The target is a toxin from Betaproteobacteria, possibly a single domain of it.

Target sequence: MLRIRFTNSAEADLLELWLTIAEENLVAADESLDSIQSTVSLLATQPEMGRARPELANGLRCFPTRTSYIIFYMLDKDGLLVVRMLHHARDIDADYFS

Starting binder: NRRLEKAERILRVLKKALKRPGQDEDRLQFIISLILHYMPQEEPQSDEFQEVLELKDDKPLSGIEALKLVIEALEEVIEEKKKKQ

A model of the two together, with the target as the first chain:
Amino acid sequence: MLRIRFTNSAEADLLELWLTIAEENLVAADESLDSIQSTVSLLATQPEMGRARPELANGLRCFPTRTSYIIFYMLDKDGLLVVRMLHHARDIDADYFS
Amino acid sequence: NRRLEKAERILRVLKKALKRPGQDEDRLQFIISLILHYMPQEEPQSDEFQEVLELKDDKPLSGIEALKLVIEALEEVIEEKKKKQ
């Protein structure tokens, strides 16, 4: 199982995700956070499950969660690095990964 | 401004969380850690969040105790920003 790390941008995305859902339903927000943590743990065991997105950034992969958010991650010497968590409805381009 | 609006938004949500019974301790600590990493970057001239971080380092706080301190820090930051307008 790979070591898991989050960039500062990914942590900010997590907070925004939690706040957005929690404004409507605190239980749903907590469940969404649990689902995301479970998904990241699964990816740490099988990191090839995510779809490669080289057009967005070198080495970038993405994997949808059960929420409306997509996990964007990379593999490096230290393991699995979560770089962004973005809503699937966004117009996602390479600028999100600079 | 956008930073004041975000701080007020966070405060509203945390006050709701404080009133909710049966809080999961690990989840509450995780959310607090996200806020304590995020808010100093948005409010670098503010000492209020640094004071909460120092208190947490000095002794173990329950998630509810830490949540109350973060709420108090947010209220102080919001009040200070309104005075400077």

All structures and binding outcomes here are computed predictions, not measurements.

## Design 1

Problem: Does p.Lys6Phe + p.Arg20Glu + p.Ile35Thr damage the starting binder's predicted interface?

Solution: Yes, predicted binding suffers greatly. Phe6 trades a salt bridge to target Glu16 for packing against Leu15 and Leu19. In the loop, Glu20 loses the bridge to target Asp30, and the smaller, polar Thr35 lets go of target Leu15. No single replacement can be blamed, and the starting binder remains the current lead.

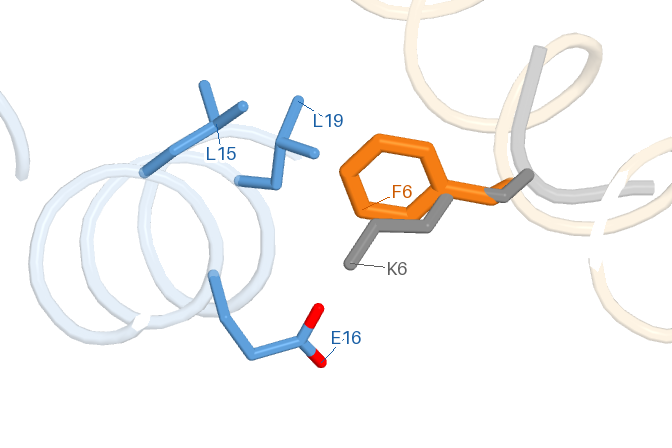
p.Lys6Phe beside target Leu15, Glu16 and Leu19, with the old side chain gray, the new one orange and target residues blue. The close-ups each come from a single predicted structure, whose polar contacts are dashed; the discussion ignores those that don't recur across predictions.

## Design 2

Problem: True or false: p.Gln23Tyr costs the binder some predicted binding.

Solution: False; predicted binding is retained. Loop residue Gln23 has no lasting target contact, whereas tyrosine packs against target Asp30 and hydrogen-bonds to it. Binder Arg20 loses its contacts with target Leu26 and Asp30, perhaps cancelling the gain. The replacement is not kept.

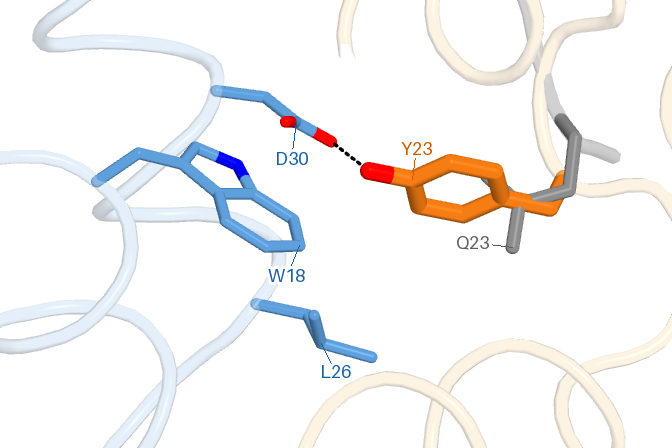
p.Gln23Tyr with target Trp18, Leu26 and Asp30.

## Design 3

Problem: How does predicted binding shift, if at all, with p.Arg20Glu + p.Asp24Ala + p.His37Arg?

Solution: It hardly shifts. In helix 2, His37 only grazes target Glu11, while the longer, positive arginine forms a salt bridge with it and a hydrogen bond to target Asn8. Glu20 gives up the bridge to target Asp30, and position 24 makes no lasting contact either way. Gains and losses may balance, and none is kept.

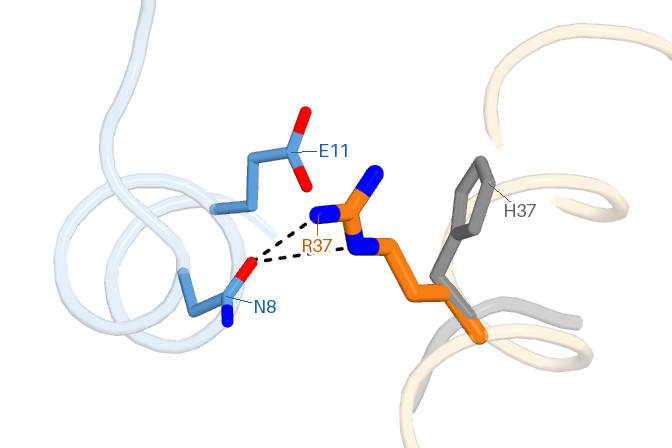
p.His37Arg with target Asn8 and Glu11.

## Design 4

Problem: Predict the consequence of p.Arg12Gln + p.Leu34Phe + p.Ile35Val for target engagement.

Solution: Probably much weaker engagement. Binder Leu34 and Ile35, both in helix 2, pack against target Leu15. Phe34 keeps target Glu11 and Leu14 but misses Leu15, which the shorter Val35 scarcely reaches. Gln12 loses only a glancing contact with target Glu23, so poorer packing around Leu15 is the likelier cause.

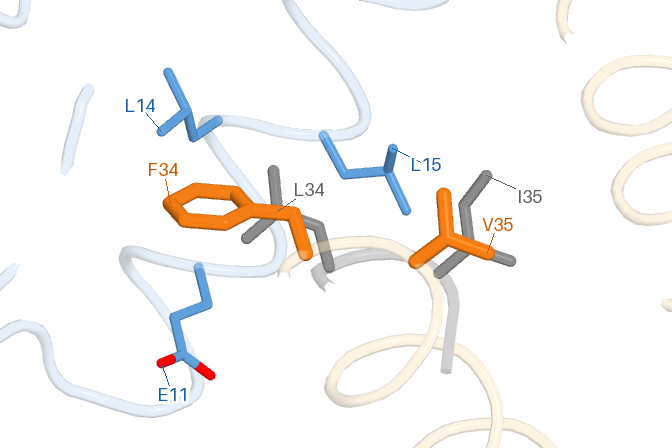
p.Leu34Phe and p.Ile35Val with target Glu11, Leu14 and Leu15.

## Design 5

Problem: Can you tell whether p.Arg9Asn + p.Lys16Ser + p.Arg27Glu harms the modelled interface?

Solution: Yes, predicted binding suffers severely, and no reliable bound arrangement emerges. In the current lead, Arg9 forms salt bridges with target Glu16 and Glu23, Arg27 with Asp30 and Asp34, and Lys16 brushes Glu23 and Leu26. Removing three positive charges and adding a negative one plausibly suits this acidic surface badly.

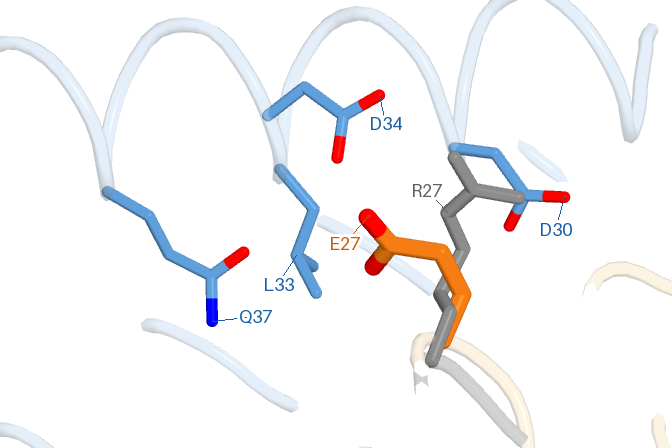
p.Arg27Glu with target Asp30, Leu33, Asp34 and Gln37.

## Design 6

Problem: True or false: p.Tyr38Val gives up some predicted binding.

Solution: False; the binder gains predicted binding. In helix 2, Val38 keeps tyrosine's packing against target Ala12 and Leu15 and adds Glu11. A compact nonpolar side chain may let the helices settle together better, although two polar contacts from helix 1 disappear. This becomes the current lead.

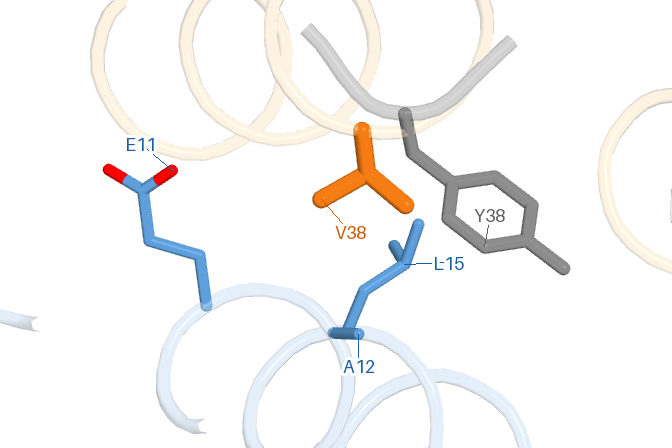
p.Tyr38Val with target Glu11, Ala12 and Leu15.

## Design 7

Problem: Which way, if any, does p.Val13Tyr + p.Ala17Met + p.Gln41Val move predicted binding?

Solution: It moves downward. In helix 1, Tyr13 keeps valine's partners and hydrogen-bonds to the backbone of target Glu23, while Met17 packs against target Trp18 and Leu26. However, Val41 loses glutamine's hydrogen bond and packing with target Asn8, and binder Ile35 leaves target Leu15. Added bulk at one end may unseat the other.

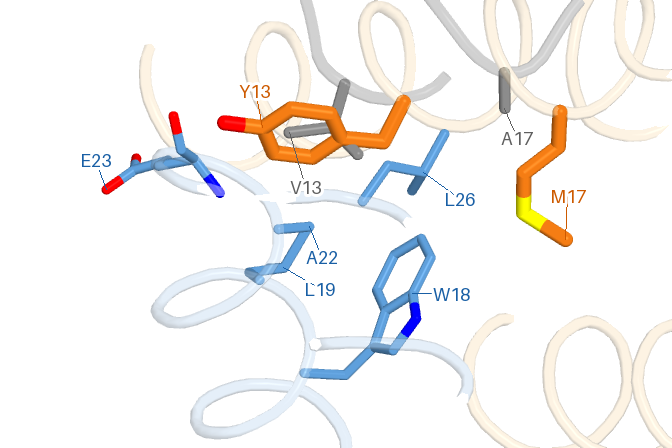
p.Val13Tyr and p.Ala17Met with target Trp18, Leu19, Ala22, Glu23 and Leu26.

## Design 8

Problem: What do you predict p.Leu34His does to target engagement?

Solution: Probably much weaker engagement. Histidine hydrogen-bonds to target Glu11 and still touches Leu14, but loses Leu15, while binder Val38 slips off target Ala12. A polar ring seems a poor substitute for leucine on this greasy patch, even with a new hydrogen bond.

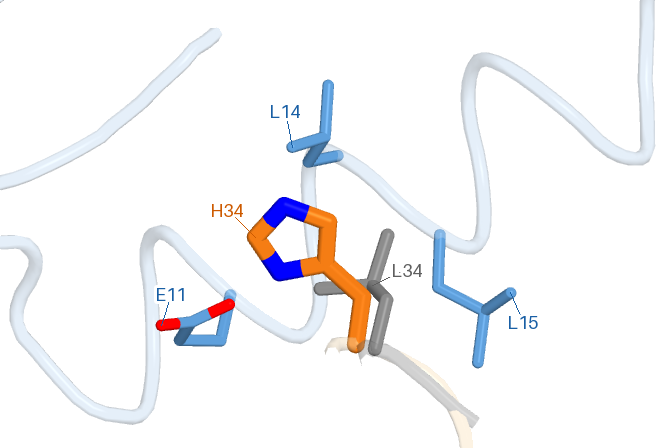
p.Leu34His with target Glu11, Leu14 and Leu15.

## Design 9

Problem: Does p.Lys83Ala damage the predicted interface?

Solution: No, binding likely holds. Position 83 lies in helix 4, where neither lysine nor alanine makes a lasting target contact. The current lead stands.

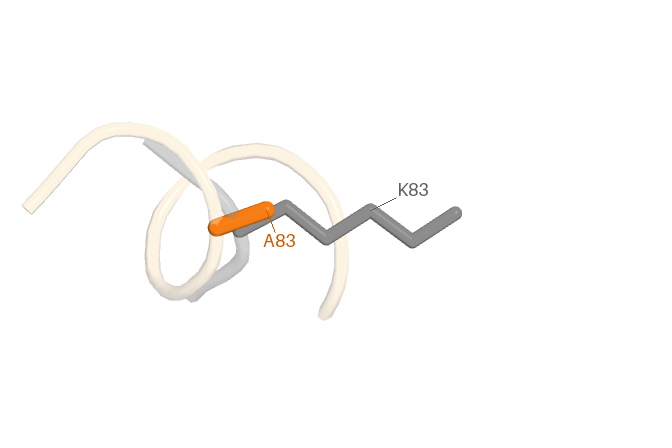
p.Lys83Ala, with no target residue near enough to draw.

## Design 10

Problem: True or false: p.Val13Ala + p.Arg20Glu + p.Arg27Met sacrifices predicted binding.

Solution: False; predicted binding is retained. Ala13 keeps only target Trp18 of valine's partners, and Glu20 loses the bridge to target Asp30. Met27 exchanges a bridge to target Asp34 for packing against Leu33. The contacts do not fully explain why these losses are tolerated. None of the replacements is kept.

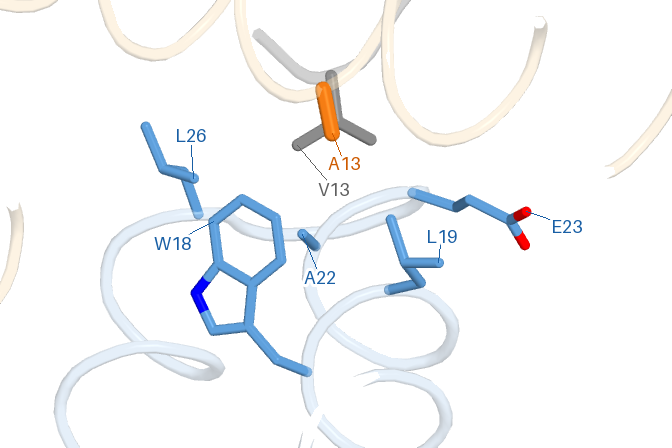
p.Val13Ala with target Trp18, Leu19, Ala22, Glu23 and Leu26.

## Design 11

Problem: How does predicted binding shift, if at all, with p.Arg27Met alone?

Solution: It stays about level. Methionine, in helix 2, cannot form arginine's salt bridge to target Asp34, but its flexible nonpolar chain lies against Asp30, Leu33 and Asp34. Packing apparently can stand in for charge here. The current lead is unchanged.

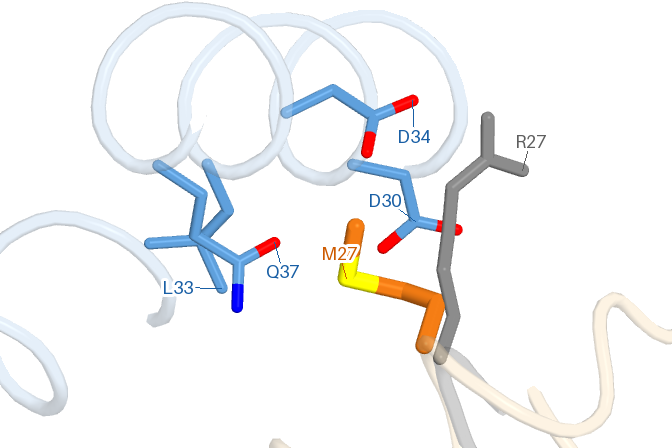
p.Arg27Met with target Asp30, Leu33, Asp34 and Gln37.

## Design 12

Problem: Predict the consequence of p.Gln23Tyr for engagement, now that Val38 is present.

Solution: Probably no change in engagement. Unlike glutamine, Tyr23 packs against target Leu26 and Asp30 and hydrogen-bonds to Asp30. Binder Arg20 leaves Leu26, so the loop may partly be swapping one contact for another. New salt bridges elsewhere bring no clear benefit, and the replacement is set aside.

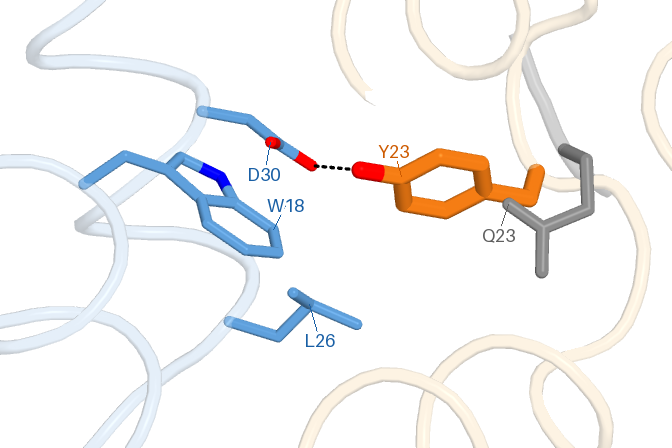
p.Gln23Tyr with target Trp18, Leu26 and Asp30.

## Design 13

Problem: Can you tell whether p.Arg20Asn harms the modelled interface?

Solution: No, binding likely holds. The short, neutral asparagine loses the salt bridge to target Asp30 and only skims Leu26. As with Glu20 in designs 3 and 10, this loop bridge appears dispensable. The current lead keeps Arg20.

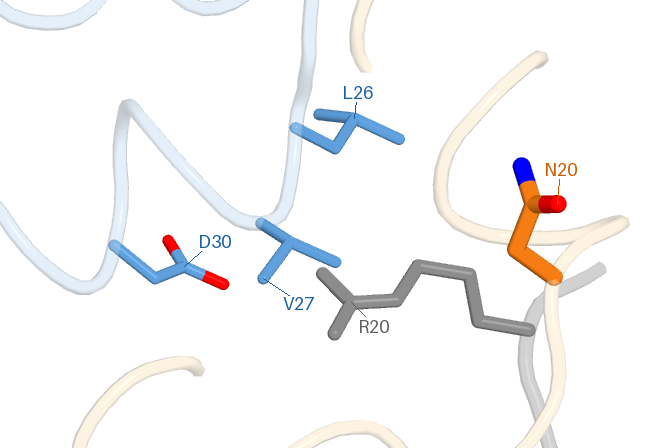
p.Arg20Asn with target Leu26, Val27 and Asp30.

## Design 14

Problem: True or false: p.Arg20Leu + p.Ile31Leu + p.Leu34Gly costs predicted binding.

Solution: True, the predicted loss is large, with no dependable placement on the target. Glycine removes the side chain that covers target Glu11, Leu14 and Leu15 and tends to destabilize helices, making it the main suspect. Position 20 tolerates other replacements, but reshaping binder Ile31, which rests on target Trp18, could contribute.

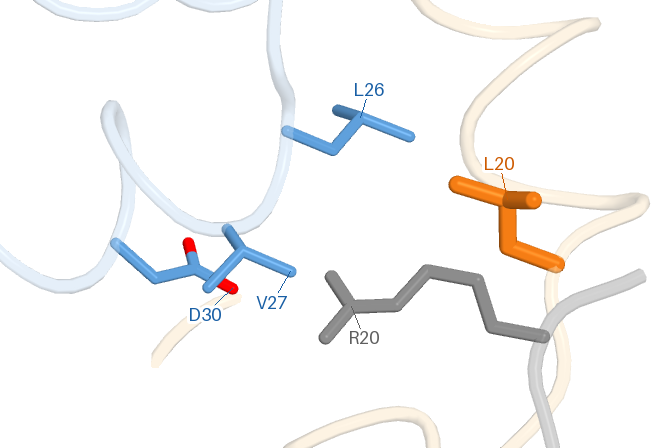
p.Arg20Leu with target Leu26, Val27 and Asp30.

## Design 15

Problem: Which way, if any, does p.Gln23Tyr + p.Arg27Met + p.His37Arg move predicted binding?

Solution: It moves upward. Tyr23 adds packing against target Leu26 and Asp30 and a hydrogen bond to Asp30. Met27 trades the bridge to target Asp34 for packing against Leu33, and Arg37 turns a faint contact with target Glu11 into a salt bridge. The first two are neutral individually and the third is never tried alone, so credit belongs to the combination. All three enter the current lead.

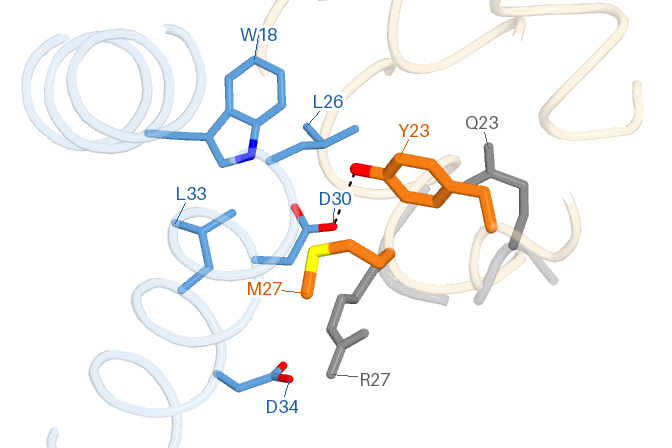
p.Arg27Met and p.Gln23Tyr with target Trp18, Leu26, Asp30, Leu33 and Asp34.

## Design 16

Problem: What do you predict p.Ile31Phe does to target engagement?

Solution: Probably much weaker engagement. In helix 2, Ile31 touches both target Trp18 and Leu33, whereas phenylalanine keeps only Trp18. Binder Ile35 also loses target Leu15, and binder Lys6 and Arg9 each lose a contact. The ring is presumably too bulky for this central spot and disturbs its neighbors.

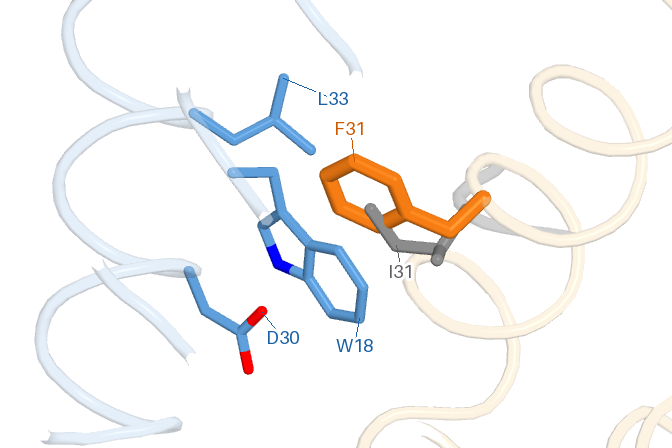
p.Ile31Phe with target Trp18, Asp30 and Leu33.

## Design 17

Problem: Does p.Ile31Phe + p.Leu34Tyr + p.Gln41Ser damage the predicted interface?

Solution: Yes, predicted binding suffers greatly, and no trustworthy complex emerges. Phe31 is already costly alone. Tyr34 puts another ring where leucine fits target Leu14 and Leu15, and Ser41 shortens the side chain that reaches target Asn8. Their separate effects cannot be resolved.

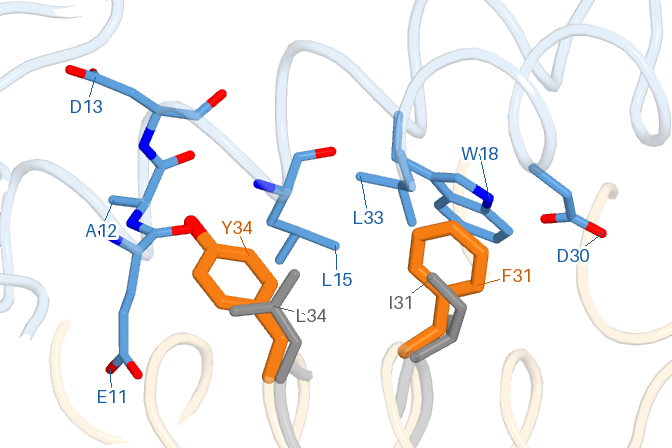
p.Leu34Tyr and p.Ile31Phe, laid onto the earlier design's pose, with target Glu11, Ala12, Asp13, Leu15, Trp18, Asp30 and Leu33.

## Design 18

Problem: True or false: p.Arg12Lys gives up some predicted binding.

Solution: False; predicted binding is retained. Lysine keeps the positive charge in helix 1 but loses arginine's salt bridge to target Glu23. Binder Arg9 also pairs with Glu23, which may make the second bridge redundant. Arg12 stays.

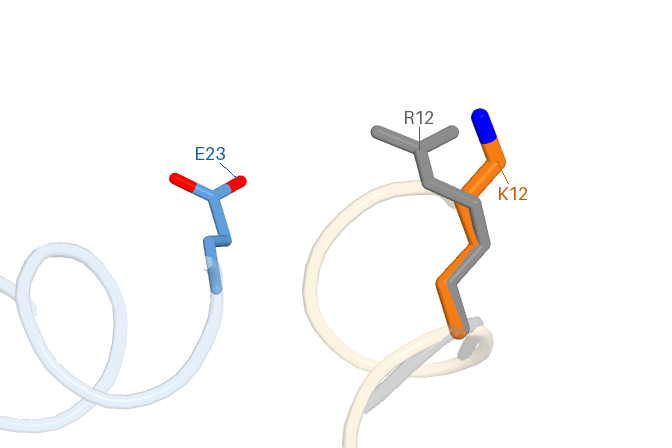
p.Arg12Lys with target Glu23.

## What this target wants

The best binder is design 15, which carries p.Gln23Tyr + p.Arg27Met + p.His37Arg + p.Tyr38Val and is predicted to bind far better than the starting one.

Final binder: NRRLEKAERILRVLKKALKRPGYDEDMLQFIISLILRVMPQEEPQSDEFQEVLELKDDKPLSGIEALKLVIEALEEVIEEKKKKQ

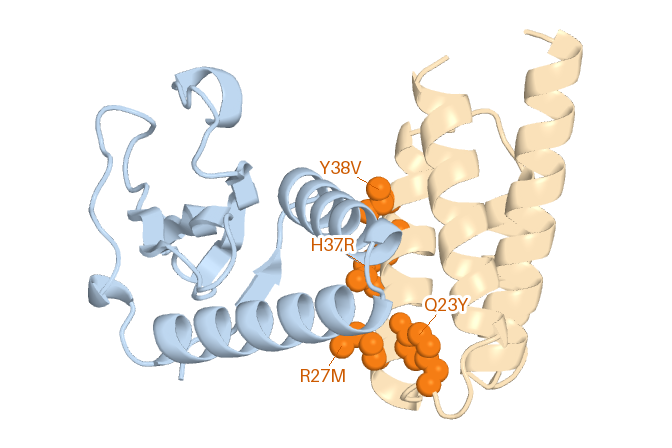
The final complex, with the target pale blue, the binder pale orange and side chains that differ from the start as orange spheres.

The predictions favor a closely fitted nonpolar core, in which binder Phe30, Ile31, Leu34, Ile35 and Val38 cover target Leu14, Leu15, Trp18 and Leu33, with binder Ile10 and Val13 resting on target Leu19. Isoleucine at 31 and leucine at 34 appear especially important, and compact valine suits 38 better than tyrosine.

Around that core, the predictions favor positive side chains facing the target's acids: binder Lys6 and Arg9 toward Glu16, Arg9 also toward Glu23, and Arg37 toward Glu11. Arg37 helps as part of a set with Tyr23 and Met27, which pack around target Asp30. Binder positions 12, 20 and 83 are more forgiving.

The models argue against phenylalanine at binder position 31 and histidine at 34. With less certainty, since these changes come in groups, they also discourage other rings or glycine at 34, smaller side chains at 35, added bulk at 13 and 17, losing Gln41, and stripping several positive charges at once.